Biochemist: The target is an insertion element IS150 protein InsJ-like helix-turn-helix domain-containing protein from Bacillota, possibly just one domain of it: MKINRSALVQLAETRNWSIPELAKRLGVNYSYLYRIIQGEKQGGAKLWSGIYSLCKQEGLSIEDYIHMEDR

The starting binder is an antibody Fv, with heavy (HC) and light (LC) chains each numbered sequentially: VH: EVQLVQSGAEVKKPGSSVKVSCKASGGTFRKYVISWVRQAPGQGLEWMGGIIVINGKTNYAQKFQGRVTITADESTSTAYMELSSLRSEDTAVYYCARASPLYSDLLESWGQGTLVTVSS VL: NFMLTQPHSVSESPGKTVTISCTRSSGSIDDLIMYWYQQRPGSAPTTVIYREDKRASGVPDRFSGSIDSSSNSASLTISGLKTEDEADYYCQSLDTSTNSFVFGGGTKLTVL

Backbone model:
């Protein structure tokens, strides 16, 4: 499974959220999320759980943010 | 290129207030985060607070809580910082600086600074 | 809440290399995103390094940034020093617990 980093950035931009705000909503550390967005780290189970919870809260499709390969 | 132009120098008496303006040009003002940073003579940079223009949300450094008010006017593309109950130790150059909402931790563009002198 | 500590001043001769440190007082430097600003006398600060080691547009490649986890510090390194590099240098990061910007105390670089 891969995190769709560009989709996360686009969500934040659409909602006018900063990376620190997105991290807070995902329940992860700011610098950890920042480095995932930059491609320096891979997301783990805590990030996947945060994405699932955020998608449920916001009425978003999880498939847009987590997939088997990055296009 | 984003440019930030600040109002001119001011001389104030203790106990009064000052309101410094910061007019933005270039880019889309409503998408800015504007921070205010001051520097006393011979001293370092000190963050005072900031505003997210699109929603008007402010955040202030604890040292200035209760004395500083930061506002923004989208119709004029201008941010303001008002500091009340001035003391001599408030003598400083006051800078505005811009960040983007997404990368709000980087101060990308800086105004030229406004000297505020507080003296009897 | 944390502080960023810089040396008050550093000096070095033209053509030499200088390193300015920025040490985090509590918590790990690896949890921060670090920026560096240059301020020449009478001027507003300008960005020289963003996100630890990336040069801002127009900044010469003799400026570099790094992180040292073992010393809990960030560093700005300027090689091939020129007299125009004489300025004050500040590190900065975000304290996400308070959403506050934290600046280091600043370092005056003198080129002798």
């Amino acid at each position: 499974m891969k995190i769709n980093r560009s989709a996360l950035v686009q969500l934040a931009e659409t909602r006018n959220w900063s990376i620190p705000e997105l991290a807070k909503r995902l329940g992860v550390n700011y610098s950890y999320l920042y480095r995932i967005i930059q491609g320096e780290k891979q997301g783990g189970a805590k990030l996947w759980s945060g994405i699932y919870s955020l998608c449920k809260q916001e009425g978003l499709s999880i498939e847009d943010y987590i997939h088997m390969e990055d296009r | 290129e984003v440019q930030l132009v600040q109002s001119g120098a001011e001389v104030k008496k203790p106990g009064s207030s000052v309101k410094v303006s910061c007019k933005a040009s270039g880019g889309t003002f409503r998408k800015y985060v504007i921070s205010w940073v001051r520097q006393a003579p011979g001293q370092g940079l000190e963050w005072m607070g900031g505003i997210i223009v699109i929603n008007g949300k402010t955040n202030y450094a604890q040292k200035f809580q209760g004395r500083v008010t930061i506002t923004a006017d989208e119709s004029t593309s201008t941010a303001y910082m008002e500091l009340s109950s001035l003391r001599s130790e408030d003598t400083a150059v006051y800078y505005c600086a811009r960040a983007s909402p997404l990368y709000s931790d980087l101060l990308e563009s800086w105004g030229q600074g406004t000297l505020v002198t507080v003296s009897s | 809440n944390f502080m960023l500590t810089q040396p008050h001043s550093v000096s070095e001769s033209p053509g030499k290399t200088v390193t300015i440190s920025c040490t985090r007082s509590s918590g790990s430097i690896d949890d921060l995103i670090m920026y560096w600003y240059q301020q020449r006398p009478g001027s507003a600060p300008t960005t020289v390094i963003y996100r630890e080691d990336k040069r801002a547009s127009g900044v010469p490649d003799r400026f570099s940034g790094s992180i040292d986890s073992s010393s809990n510090s960030a560093s700005l390194t300027i090689s091939g020093l020129k007299t125009e590099d004489e300025a004050d240098y500040y590190c900065q990061s975000l304290d996400t617990s308070t959403n506050s910007f934290v600046f280091g105390g600043g370092t005056k670089l003198t080129v002798l």

Where do they meet?

Structural biologist: All structures and binding effects here are computational predictions that only experiments could confirm. HC I54 rests against target N16, while HC L102 and Y103 cover target I19. LC I33 lies against Y30, S31 and Y34 on a target helix, whose R35 and Q38 also meet the LC.

Biochemist: HC I54L changes the CDR-H2 residue against target N16. Should I prioritize it when choosing which binders to make?

Structural biologist: No, deprioritize it; predicted binding falls sharply. No reliable pose emerges. Since leucine is just as large and hydrophobic, isoleucine's branching probably matters.

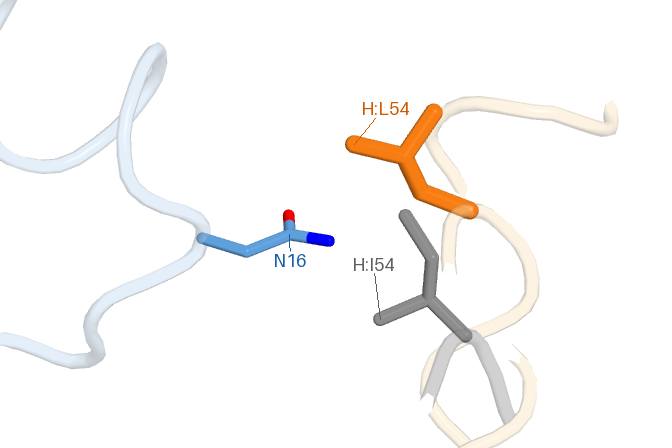
HC I54L beside target N16, with the old side chain gray, the new one orange and target residues blue. These views use one predicted model apiece and draw its polar contacts as dashes; the text follows the consensus of the predictions, so the two can differ.

Biochemist: LC E52, in CDR-L2, only grazes target R35. Would LC E52D make a stronger or weaker binder?

Structural biologist: Stronger, by prediction, so this candidate becomes the working design. The aspartate forms a salt bridge with target R35, suggesting that the shorter side chain places its charge better. Elsewhere, HC D105 gains a hydrogen bond to target Y34, and LC R51 loses its bond to target Q38.

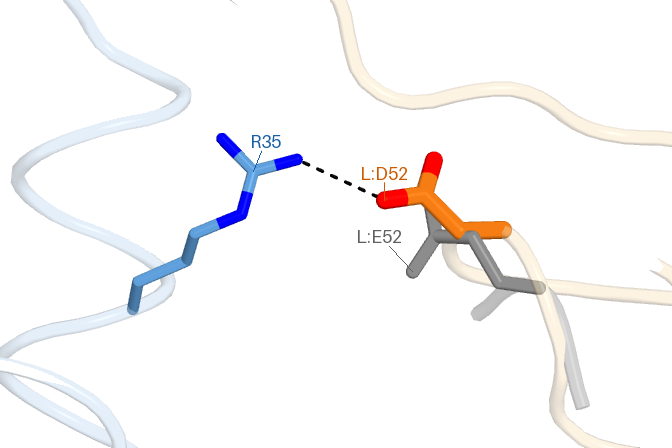
LC E52D with target R35.

Biochemist: Neighboring LC R51 still leans on target Y34. True or false: LC R51A changes binding very little.

Structural biologist: False; modelled binding deteriorates greatly. Alanine makes no lasting target contact. HC D105 also loses its hydrogen bond to target Y34, and HC L102 its contact with target E13, so the arginine may steady the wider interface.

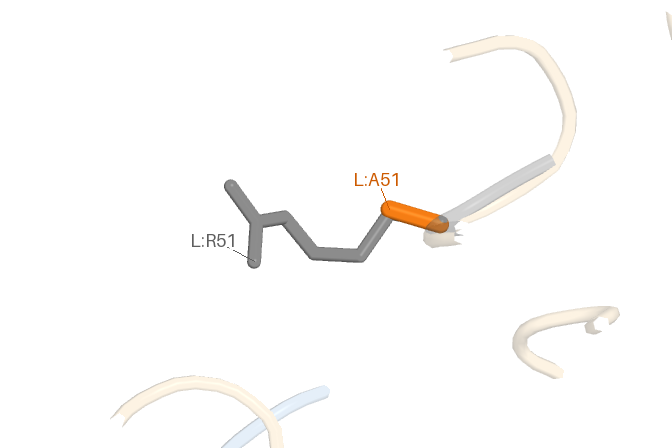
LC R51A, with the old binder laid onto the new pose and no target residue near enough to draw.

Biochemist: LC L32, in CDR-L1, brushes target Y30, S31 and R35. Does LC L32F retain, exceed or fall short of the working design's binding?

Structural biologist: It is predicted to fall short. Phenylalanine does settle against target Y30, so the contacts alone don't explain the loss. The ring may be too bulky here.

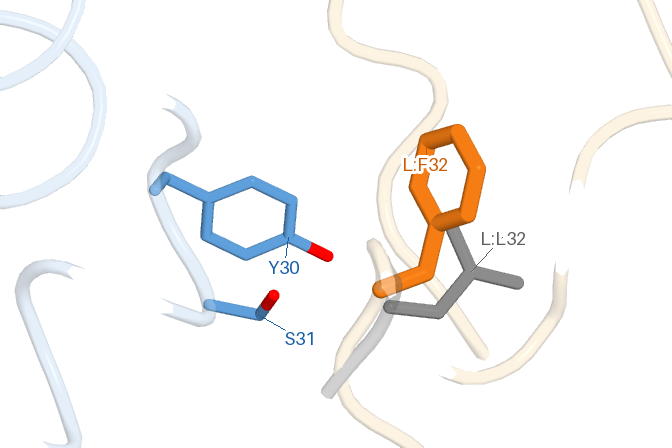
LC L32F with target Y30 and S31.

Biochemist: HC P101, in CDR-H3, lightly touches target W17 and S18. Should HC P101D be a priority?

Structural biologist: No; computed binding drops steeply, and the candidate has no dependable pose. A charge may be costly to bury against this target loop.

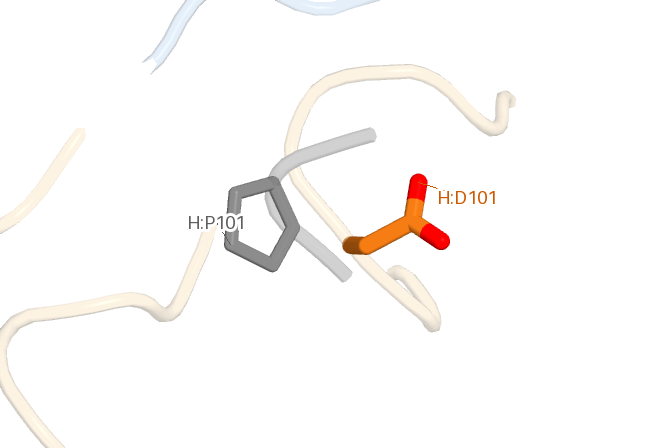
HC P101D laid onto the earlier design's pose, with no target residue near enough to draw.

Biochemist: LC I33 sits against target Y30, S31 and Y34, with a backbone hydrogen bond to Y30. Would you call LC I33K stronger or weaker?

Structural biologist: Much weaker in the prediction, with no convincing placement on the target. Lysine likely puts a charge where the tyrosine rings favor a hydrophobic partner.

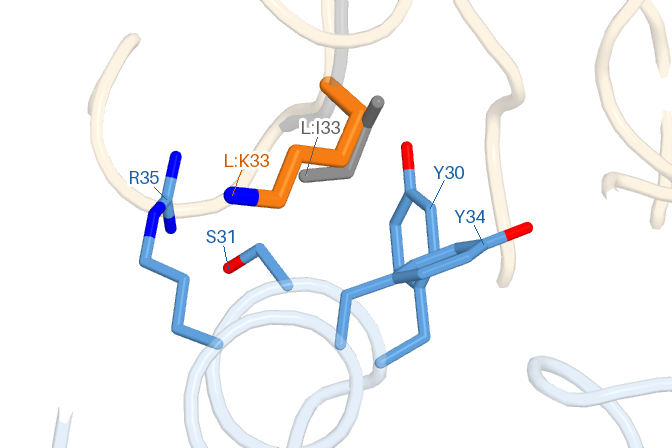
LC I33K on the earlier design's pose, with target Y30, S31, Y34 and R35.

Biochemist: LC Y35 makes only glancing contact with target Y34. True or false: LC Y35F leaves binding about the same.

Structural biologist: False; expected binding is far poorer. Phenylalanine has no persistent target contact, and the hydrogen bond between HC D105 and target Y34 disappears. Only a hydroxyl is removed, so I infer that it helps organize that polar contact.

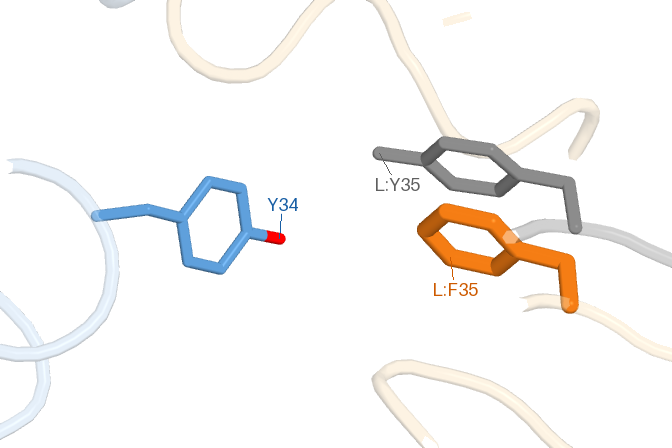
LC Y35F with target Y34.

Biochemist: LC R51L puts a sizeable hydrophobic residue in place of the arginine against target Y34. Does it match, exceed or fall short of the working design?

Structural biologist: It falls far short in predicted binding, and its pose is uncertain. Neither alanine nor leucine substitutes, which suggests a need for arginine's reach or its flat, charged tip.

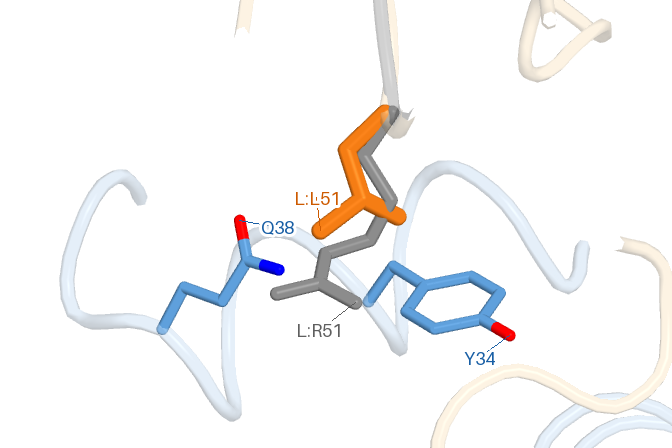
LC R51L on the earlier design's pose, with target Y34 and Q38.

Biochemist: HC L102 nestles against target E13 and I19, and its backbone hydrogen-bonds to that of I19. Should I prioritize HC L102K?

Structural biologist: No; binding is predicted to fall a long way, with no trustworthy pose. Pairing with target E13 might seem possible, but this spot probably needs hydrophobic packing against I19.

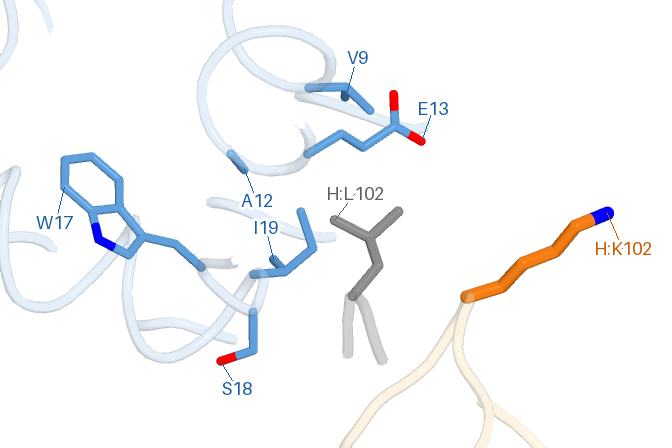
HC L102K on the earlier design's pose, with target V9, A12, E13, W17, S18 and I19.

Biochemist: HC S104 hydrogen-bonds to target S18. With HC S104E, is the binder stronger or weaker?

Structural biologist: Far weaker, as modelled. Yet glutamate keeps that hydrogen bond and adds packing against S18, so the contacts don't account for it. Its size or charge may be poorly tolerated.

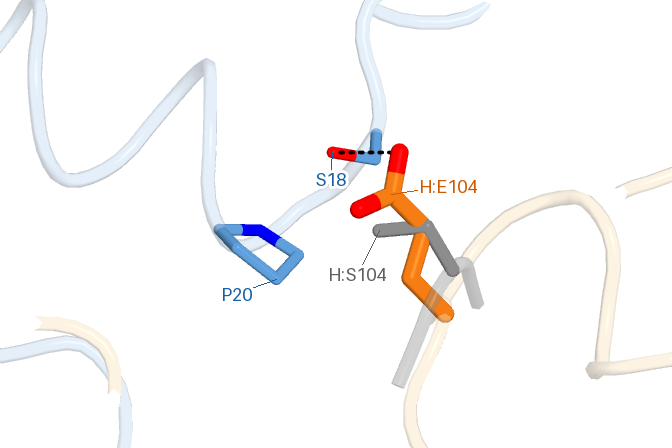
HC S104E with target S18 and P20.

Biochemist: HC D105 lies against target Y34 and hydrogen-bonds to it. True or false: HC D105K makes little difference.

Structural biologist: False; computed binding deteriorates badly, and no clear pose remains. Lysine is longer, reverses the charge and cannot accept a hydrogen bond from tyrosine, any of which could be responsible.

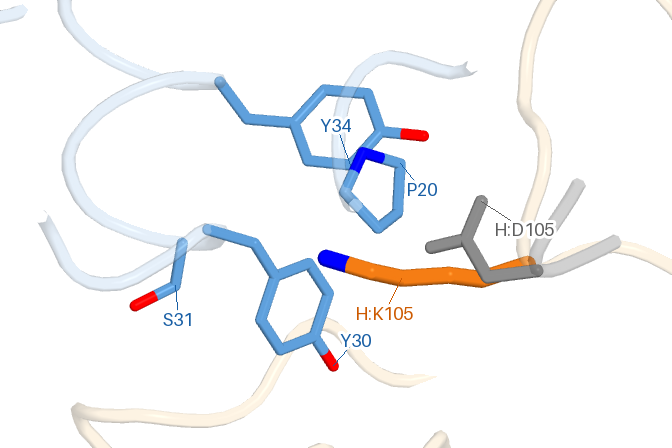
HC D105K on the earlier design's pose, with target P20, Y30, S31 and Y34.

Biochemist: LC L32V shortens the leucine that skims target Y30, S31 and R35. Does it retain, exceed or fall short of the working design's binding?

Structural biologist: It exceeds it in the prediction, and joins LC E52D in the working design. Valine makes the same light contacts, while LC R51 regains its hydrogen bond to target Q38 and HC L102 loses its packing against target E13. Perhaps the compact, branched side chain lets the LC seat better.

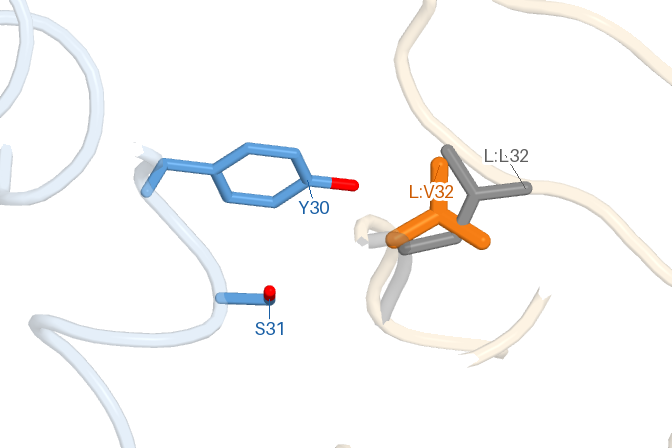
LC L32V with target Y30 and S31.

Biochemist: HC L102 still holds target I19 through packing and a backbone hydrogen bond. Does HC L102N deserve priority?

Structural biologist: No; expected binding falls heavily, without a credible pose. A neutral polar residue fares poorly just as lysine does, pointing to leucine's hydrophobic surface as what counts.

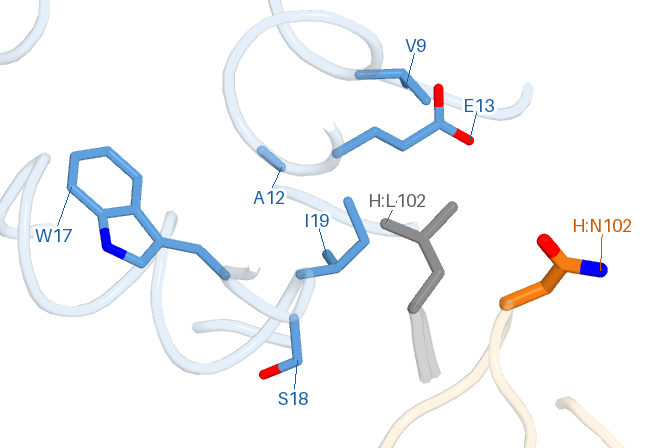
HC L102N on the earlier design's pose, with target V9, A12, E13, W17, S18 and I19.

Biochemist: LC V32 has only faint contact with target Y30, S31 and R35. Would LC V32A be stronger or weaker?

Structural biologist: Weaker, by prediction, so valine stays. Alanine makes a backbone hydrogen bond to target R35, and LC D31 gains packing against target N29. However, HC Y103 loses its packing with target I19, and LC R51 and L94 lose hydrogen bonds to target Q38 and Y30, respectively. Alanine may be too small to support the loop, making valine the best fit of the sizes tried.

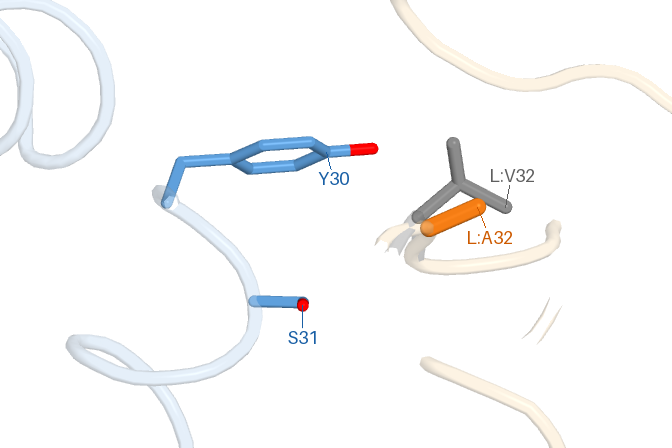
LC V32A with target Y30 and S31.

Biochemist: HC P101 now just grazes target S18. True or false: HC P101V hardly changes binding.

Structural biologist: False; predicted binding improves, and the edit enters the working design. Valine rests against target N16, HC L102 regains target E13, and LC D31 packs against target N29. HC S104 and LC L94 give up hydrogen bonds to target S18 and Y30, respectively. Valine probably offers nonpolar contact that proline cannot reach, without aspartate's charge.

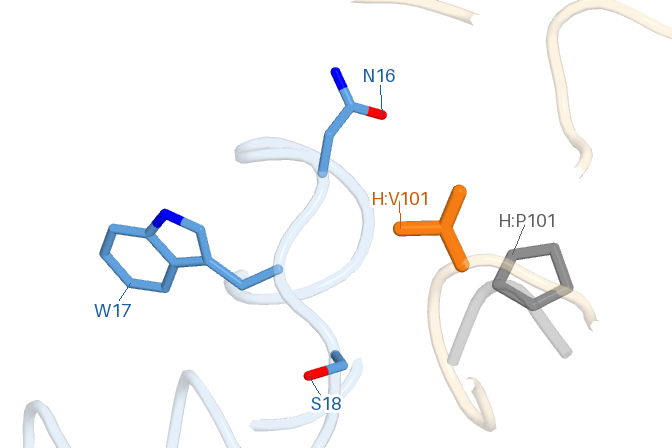
HC P101V with target N16, W17 and S18.

Biochemist: Which candidate is best overall?

Structural biologist: The one with LC E52D + LC L32V + HC P101V. It is predicted to bind far better than the start, and its confidently modelled interface also includes a salt bridge from LC K54 to target E40. Its sequence is: VH: EVQLVQSGAEVKKPGSSVKVSCKASGGTFRKYVISWVRQAPGQGLEWMGGIIVINGKTNYAQKFQGRVTITADESTSTAYMELSSLRSEDTAVYYCARASVLYSDLLESWGQGTLVTVSS VL: NFMLTQPHSVSESPGKTVTISCTRSSGSIDDVIMYWYQQRPGSAPTTVIYRDDKRASGVPDRFSGSIDSSSNSASLTISGLKTEDEADYYCQSLDTSTNSFVFGGGTKLTVL

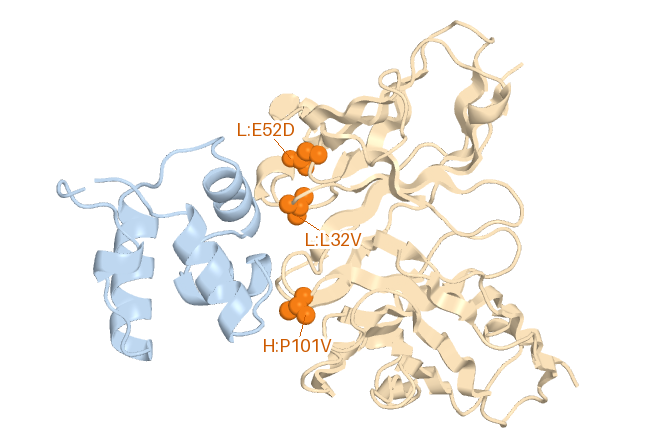
The whole final complex, with the target pale blue, the binder pale orange and side chains that differ from the start as orange spheres.

Biochemist: So what does this target want from a binder?

Structural biologist: Around target N16 and I19, the predictions favor well-fitted hydrophobic side chains: HC I54, V101 and L102, with HC Y103 spanning target I19 and Y34. Along the target helix from Y30 to Q38, they favor hydrophobic LC I33, compact LC V32 and the long arginine at LC 51. Short acids suit HC 105, facing target Y34, and LC 52, facing target R35.

They disfavor charge at HC 101 or LC 33, polar replacements at HC 102, glutamate for the small HC S104, charge reversal at HC 105, and either a ring or alanine at LC 32. Even conservative edits can be costly in these models, so keep the branching of HC I54 and the hydroxyl of LC Y35.